Researcher: The target is a ComE-like DNA-binding protein from Halomonas. Its site mixes acidic and basic side chains with exposed loop backbone, so a binder has to replace the water around polar groups while accommodating both charges. Our binder is a nanobody.

The target sequence is: MASQARDCIDLNSASVERLDELPHVGPARAEDIVRGRPWASPDELTRIGGIGSGRFEDIQESGLLCR

The starting nanobody is: QVQLQESGGGLVQAGGSLRLSCAASGSGVIVDTMGWYRQAPGKEREFVAGISRGGSTNYADSVKGRFTISRDNAKNTVYLQMNSLKPEDTAVYYCAVRVSPIGARRDTLEGYETYWGQGTQVTVSS

Co-folded model of the target and the binder:
Amino acid sequence: MASQARDCIDLNSASVERLDELPHVGPARAEDIVRGRPWASPDELTRIGGIGSGRFEDIQESGLLCR
Amino acid sequence: QVQLQESGGGLVQAGGSLRLSCAASGSGVIVDTMGWYRQAPGKEREFVAGISRGGSTNYADSVKGRFTISRDNAKNTVYLQMNSLKPEDTAVYYCAVRVSPIGARRDTLEGYETYWGQGTQVTVSS
């Protein structure tokens, strides 16, 4: 499948390596996302230390998250 | 410490319905977002549905329109109503419950921890 590299990033299933591709999300925050599963909506990410409303907006505007 | 009691799995014909339940109990904790994952033989565990304390829901694309997640906050219990079941829904279903210590701030995940149920088998025959 030629388009698989363009799959969106799912907070509830993606690997730490995929999560690390999100803006403002490095290895430590990616691990926090995995530890905090399940996620009922993306805006719950603002509860992770270092992700405030501004950084969350950057993440959303990246277009990388699954809808 | 938190204890999870899952129930509602079983064998059902395609097109049928099942309702899963998972009750969370424990002293000193607040139950936050709850959800369901499943794992079919030979496959990786996958997300099915989640629900926040406030009732916001999230579903995997493969179950949208067929499954409904709900919760009873007074009983700290999450439910998964599974309708129009298909053979590909066959899997062990696990509840996942994020909890925090009493007194933890609601605007952070400091001290939050996710507990996983032991799993309940759902088998859909054609």

Modeller: Every structure here, and every verdict on whether binding rises, falls or holds, is computed rather than measured. Numbering runs sequentially along each chain, without an antibody scheme. The parent is the best design so far.

Researcher: What does R to Q at position 98 do?

Modeller: In CDR3, R98 lies against target G36, hydrogen-bonds to the G36 and P38 backbone, and forms a salt bridge with E44, close to the like-charged R47. Predicted affinity decreases. Q98 bonds to target R47 and the G36 backbone, which apparently cannot make up for losing the salt bridge and the P38 bond.

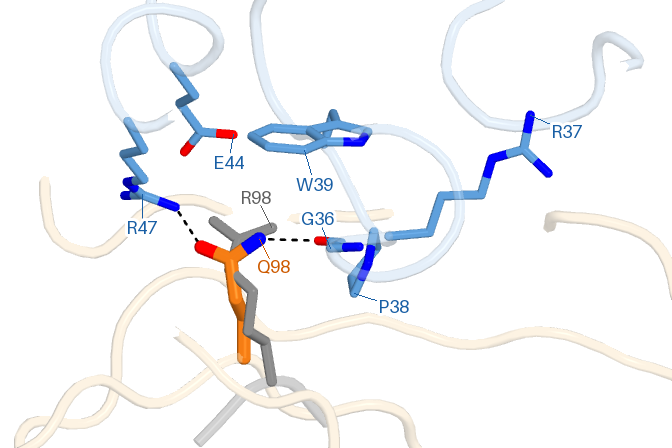
R to Q at position 98, with the old side chain gray, the new one orange, and target residues, including G36, E44 and R47, blue. Each close-up shows one of several predicted models, with close polar atoms joined by dashes; the description keeps to bonds found in a majority of the models.

Researcher: And M to K at position 34?

Modeller: M34, in CDR1, only grazes target P38. The variant is far inferior by the score and has no reliable placement. This position usually faces the nanobody's core, so a buried charge may disturb the fold.

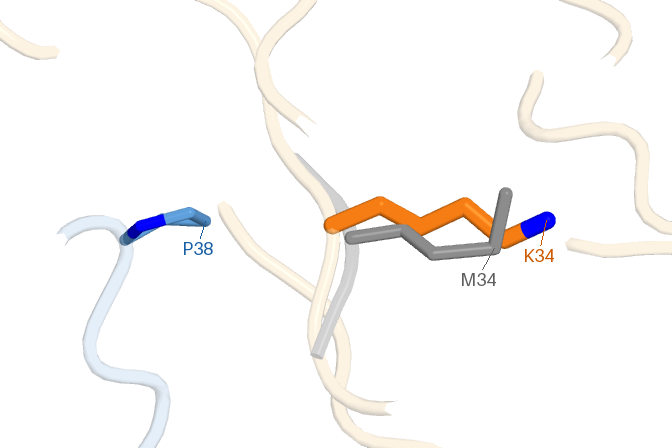
M to K at position 34, beside target P38.

Researcher: What about R to I at position 98?

Modeller: This replaces the arginine linking target E44 with the G36 and P38 backbone. Predicted affinity is far lower, and the binding geometry is uncertain. The likely reason is that isoleucine's side chain offers neither charge nor hydrogen bonds.

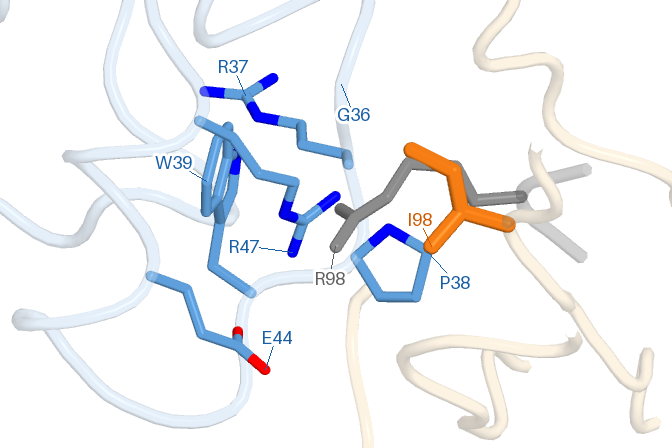
R to I at position 98, with target G36, P38, E44 and R47.

Researcher: Suppose we combine G to M at position 50 with S to W at position 52.

Modeller: Both original CDR2 residues just brush target A40. The modelled interface deteriorates sharply. The new side chains rest against A40 and some contacts form elsewhere, but binder D32, T33 and N58 lose their polar links to target R47, E44 and W39, respectively. The added bulk probably shifts the binder.

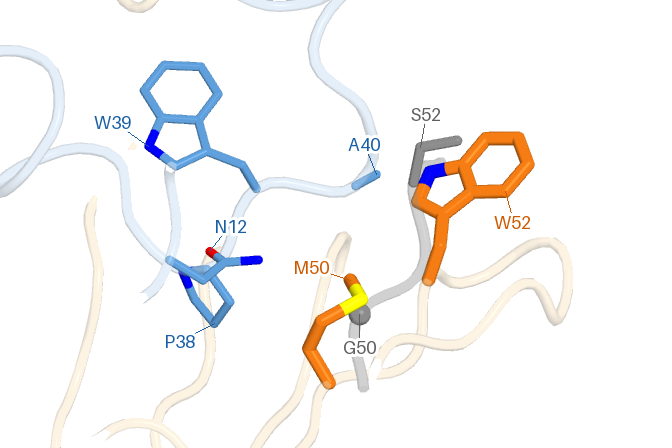
G to M at position 50 and S to W at position 52, near target N12, P38, W39 and A40.

Researcher: How about G to E at position 50, S to T at position 52 and R to Y at position 106?

Modeller: Besides those light contacts with A40, the parent has a bond from its R106 backbone, in CDR3, to target R47. Predicted affinity decreases greatly. No dependable complex emerges, so contacts cannot say which mutation is responsible.

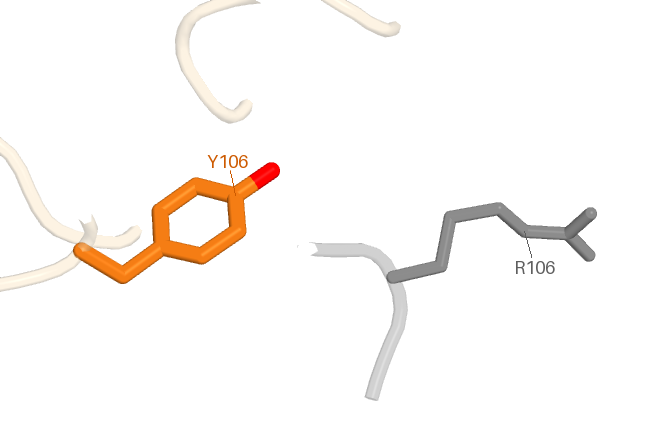
R to Y at position 106, overlaid on the parent's pose.

Researcher: What happens with T to F at position 33?

Modeller: T33, in CDR1, sits against target P38 and A40 and hydrogen-bonds to E44. Predicted affinity is much lower, with no trustworthy pose. Phenylalanine lacks the hydroxyl and may be too large for this spot.

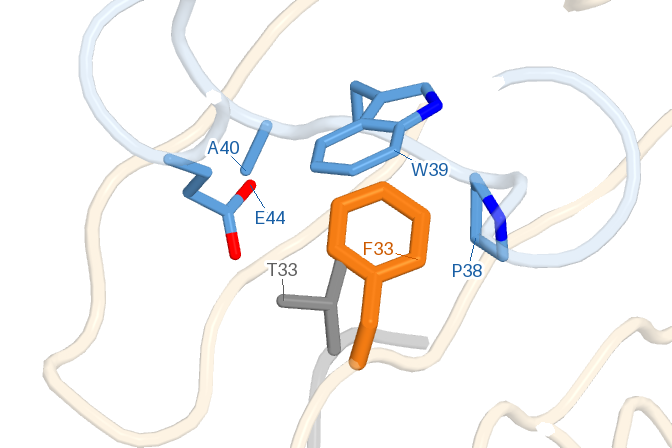
T to F at position 33, overlaid on the parent's pose near target P38, A40 and E44.

Researcher: And Y to F at position 112?

Modeller: Y112, in CDR3, leans on target R47 and hydrogen-bonds to it. The modelled interface improves, making this the parent. F112 keeps the ring contact, and binder R98 now also touches target W39. The hydroxyl seems dispensable, perhaps because its bond does not repay the cost of shedding water.

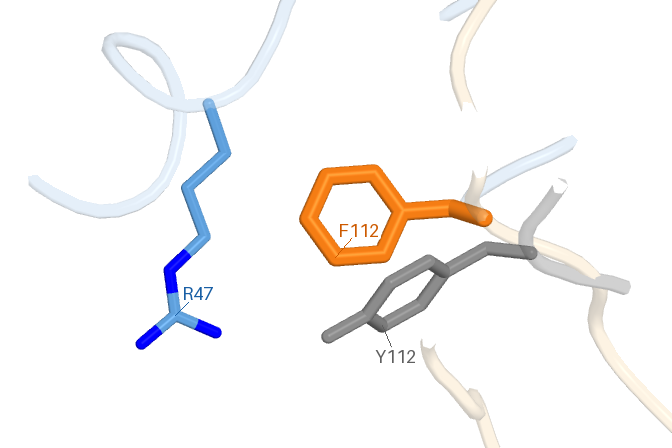
Y to F at position 112, beside target R47.

Researcher: This step pairs G to F at position 28 with E to Q at position 113. What follows?

Modeller: Neither G28 in CDR1 nor E113 in CDR3 consistently touches the target. Predicted affinity is essentially unchanged, so the parent stays. The replacements make no lasting contact either, which probably explains it.

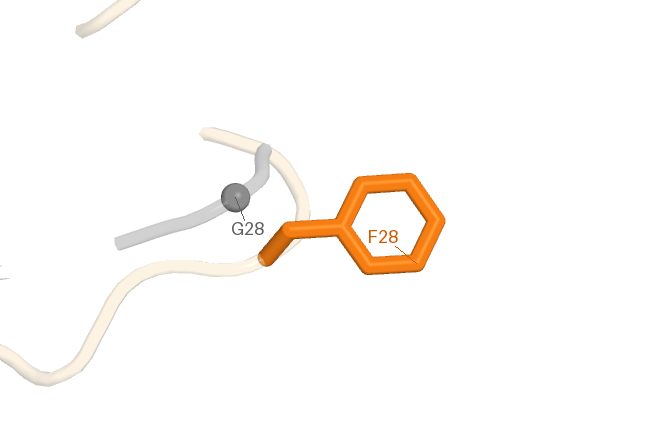
G to F at binder position 28.

Researcher: What of S to V at position 56?

Modeller: S56, in CDR2, skims target A40. The variant is about level by the score and is not kept. Valine only brushes target A40 and S41, suggesting a peripheral position.

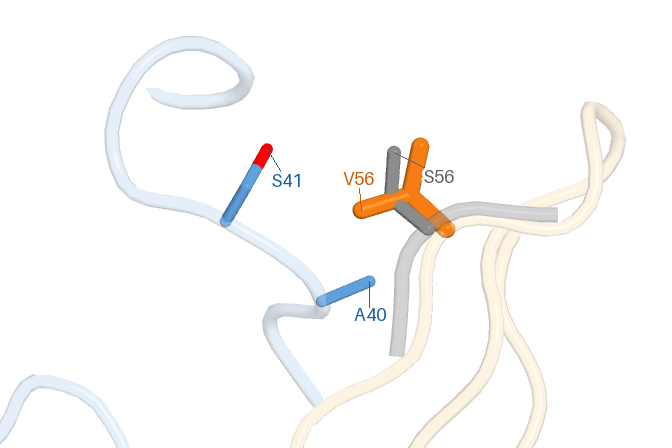
S to V at position 56, near target A40 and S41.

Researcher: Now take T to Y at position 33, T to D at position 57 and N to Y at position 58.

Modeller: T33 contacts target P38 and E44. In CDR2, T57 grazes target A40, while N58 rests on it and bonds to the W39 backbone. Predicted affinity decreases steeply, and the pose is unresolved. An aromatic at 33 is again suspect, though the other mutations may contribute.

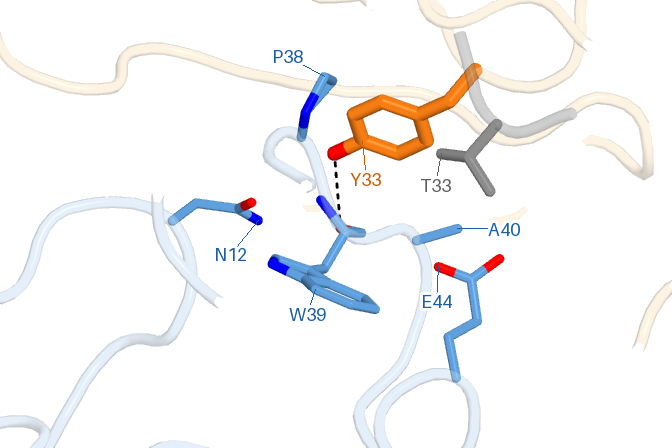
T to Y at position 33, with target P38, W39, A40 and E44.

Researcher: What about N to R at position 58 with E to S at position 110?

Modeller: N58 has those contacts with target W39 and A40, while E110, in CDR3, has no stable partner. Predicted affinity increases, and both mutations carry forward. R58 stays against A40 and reaches the backbone of target C66 and R67, whereas S110 makes no persistent contact. Arginine's reach is a plausible cause, but removing the glutamate's charge could also matter.

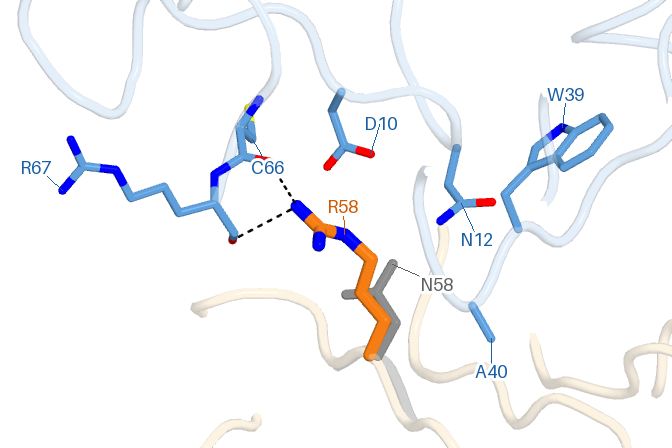
N to R at position 58, with target W39, A40, C66 and R67.

Researcher: And A to M at position 96?

Modeller: A96, at the base of CDR3, nestles against target P38. The result is far inferior by the score. Methionine touches both R37 and P38 on the target, so contacts alone do not explain this; crowding might.

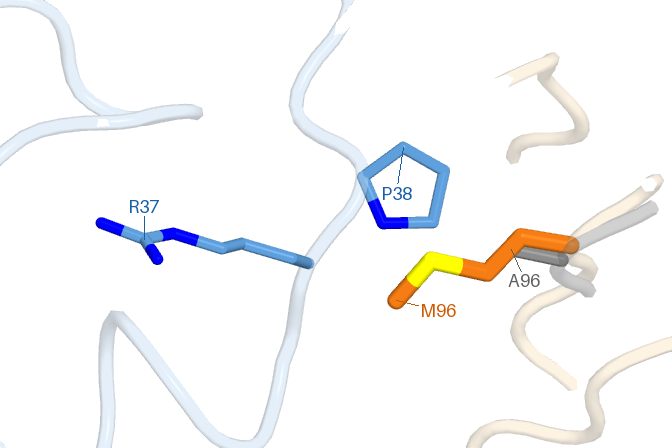
A to M at position 96, beside target R37 and P38.

Researcher: How does A to F at position 96 compare?

Modeller: It replaces the same methyl group against target P38. Predicted affinity is far below the parent's, with no reliable arrangement. Together, the two replacements suggest there is room only for something small.

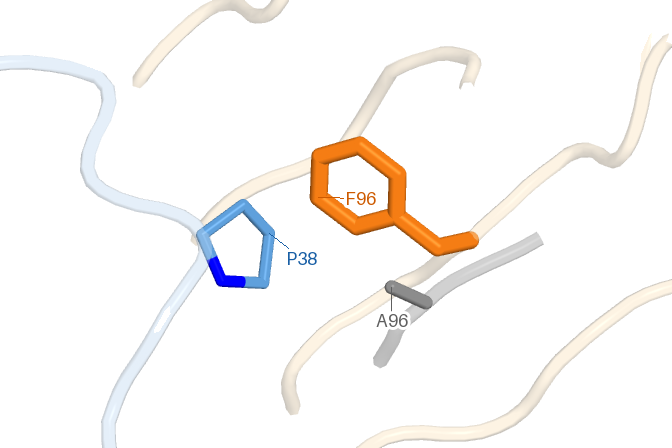
A to F at position 96, beside target P38.

Researcher: Consider D to V at position 32, S to V at position 52 and R to S at position 98.

Modeller: D32, in CDR1, forms a salt bridge with target R47, near the like-charged E44. S52 grazes target A40 and E44, and R98 engages target G36, P38, W39 and E44. Predicted affinity is much lower, and no convincing complex forms. Removing the partners of both R47 and E44 is a likely cause, although the effects cannot be separated.

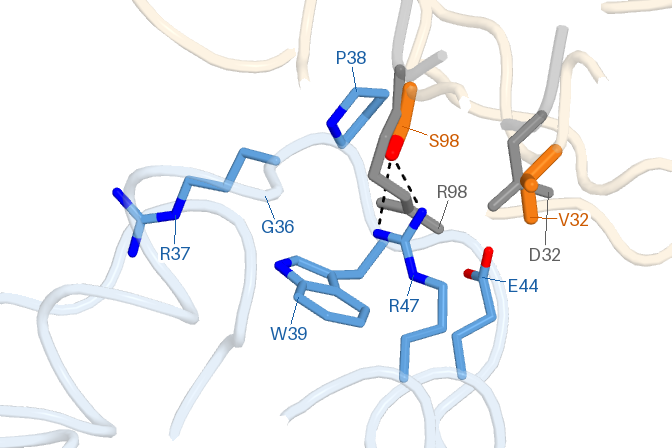
R to S at position 98 and D to V at position 32, with target G36, P38, E44 and R47.

Researcher: What comes of T to A at position 57, S to I at position 100 and G to D at position 111?

Modeller: T57 lightly touches target A40, while S100 and G111, in CDR3, have no regular contact. The variant is superior by the score and becomes the parent. I100 lies against target R47, while A57 and D111 lack steady partners. Framework F47 gains target P38, and binder S110 now meets target D32 and bonds through its backbone to target R35. Isoleucine may cover the arginine's hydrocarbon stem while the loop resettles, but the credit belongs to the set.

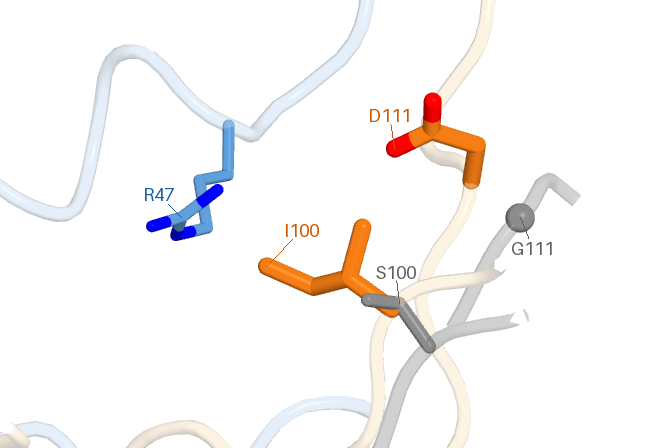
S to I at position 100 and G to D at position 111, with target R47.

Researcher: And I to S at position 100, S to E at position 110 and D to G at position 111?

Modeller: In the parent, I100 touches target R47, S110 bonds to target D32, R35 and G49, and D111 has no stable contact. The modelled interface deteriorates. None of the restored residues holds the target, binder F47 loses P38, and F112 loses target D32 and R35. This suggests the CDR3 residues help seat the loop together, and glutamate may also be repelled by target D32.

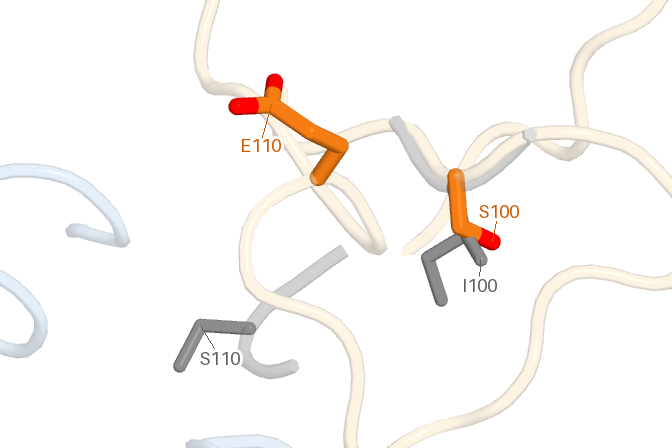
S to E at position 110 and I to S at position 100, with the parent overlaid on the variant's pose.

Researcher: Which design is best overall?

Modeller: The parent of that step, whose predicted affinity is far higher than the starting design's and whose interface is confidently modelled. Its new residues are A57, R58, I100, S110, D111 and F112.

Its sequence is: QVQLQESGGGLVQAGGSLRLSCAASGSGVIVDTMGWYRQAPGKEREFVAGISRGGSARYADSVKGRFTISRDNAKNTVYLQMNSLKPEDTAVYYCAVRVIPIGARRDTLSDFETYWGQGTQVTVSS

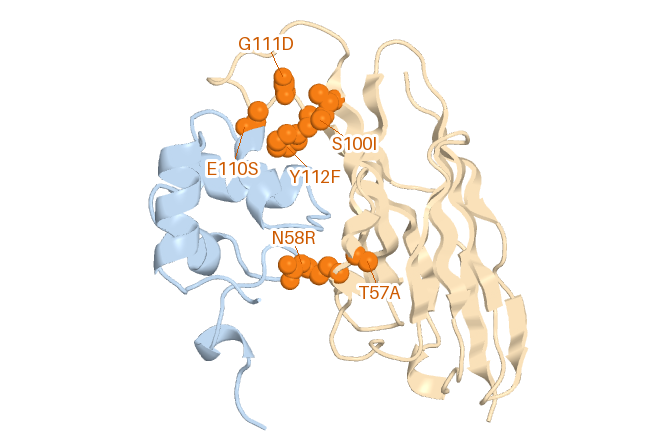
The whole final complex, with the target pale blue, the binder pale orange and the side chains that differ from the start as orange spheres.

Researcher: So what does this target want from a binder?

Modeller: The predictions favor hydrogen bonds to the target's backbone from R35 to P38, supplied by binder R98 and T114, along with partners for its charges: R98 and T33 for target E44, and binder D32 for target R47. A small residue at 96 fits against target P38, while framework Y37 and F47 meet target N12.

They also favor nonpolar side chains beside target R47, notably F112, which in the final model also touches target W39 and I48. Hydrophobic I100, a long hydrogen-bond donor at 58 and a small polar residue at 110 look useful too, though each is supported only in combination.

The changes to avoid, by these predictions, are replacing R98, putting lysine at 34, and adding bulk at 33, at 96, or at 50 and 52 together.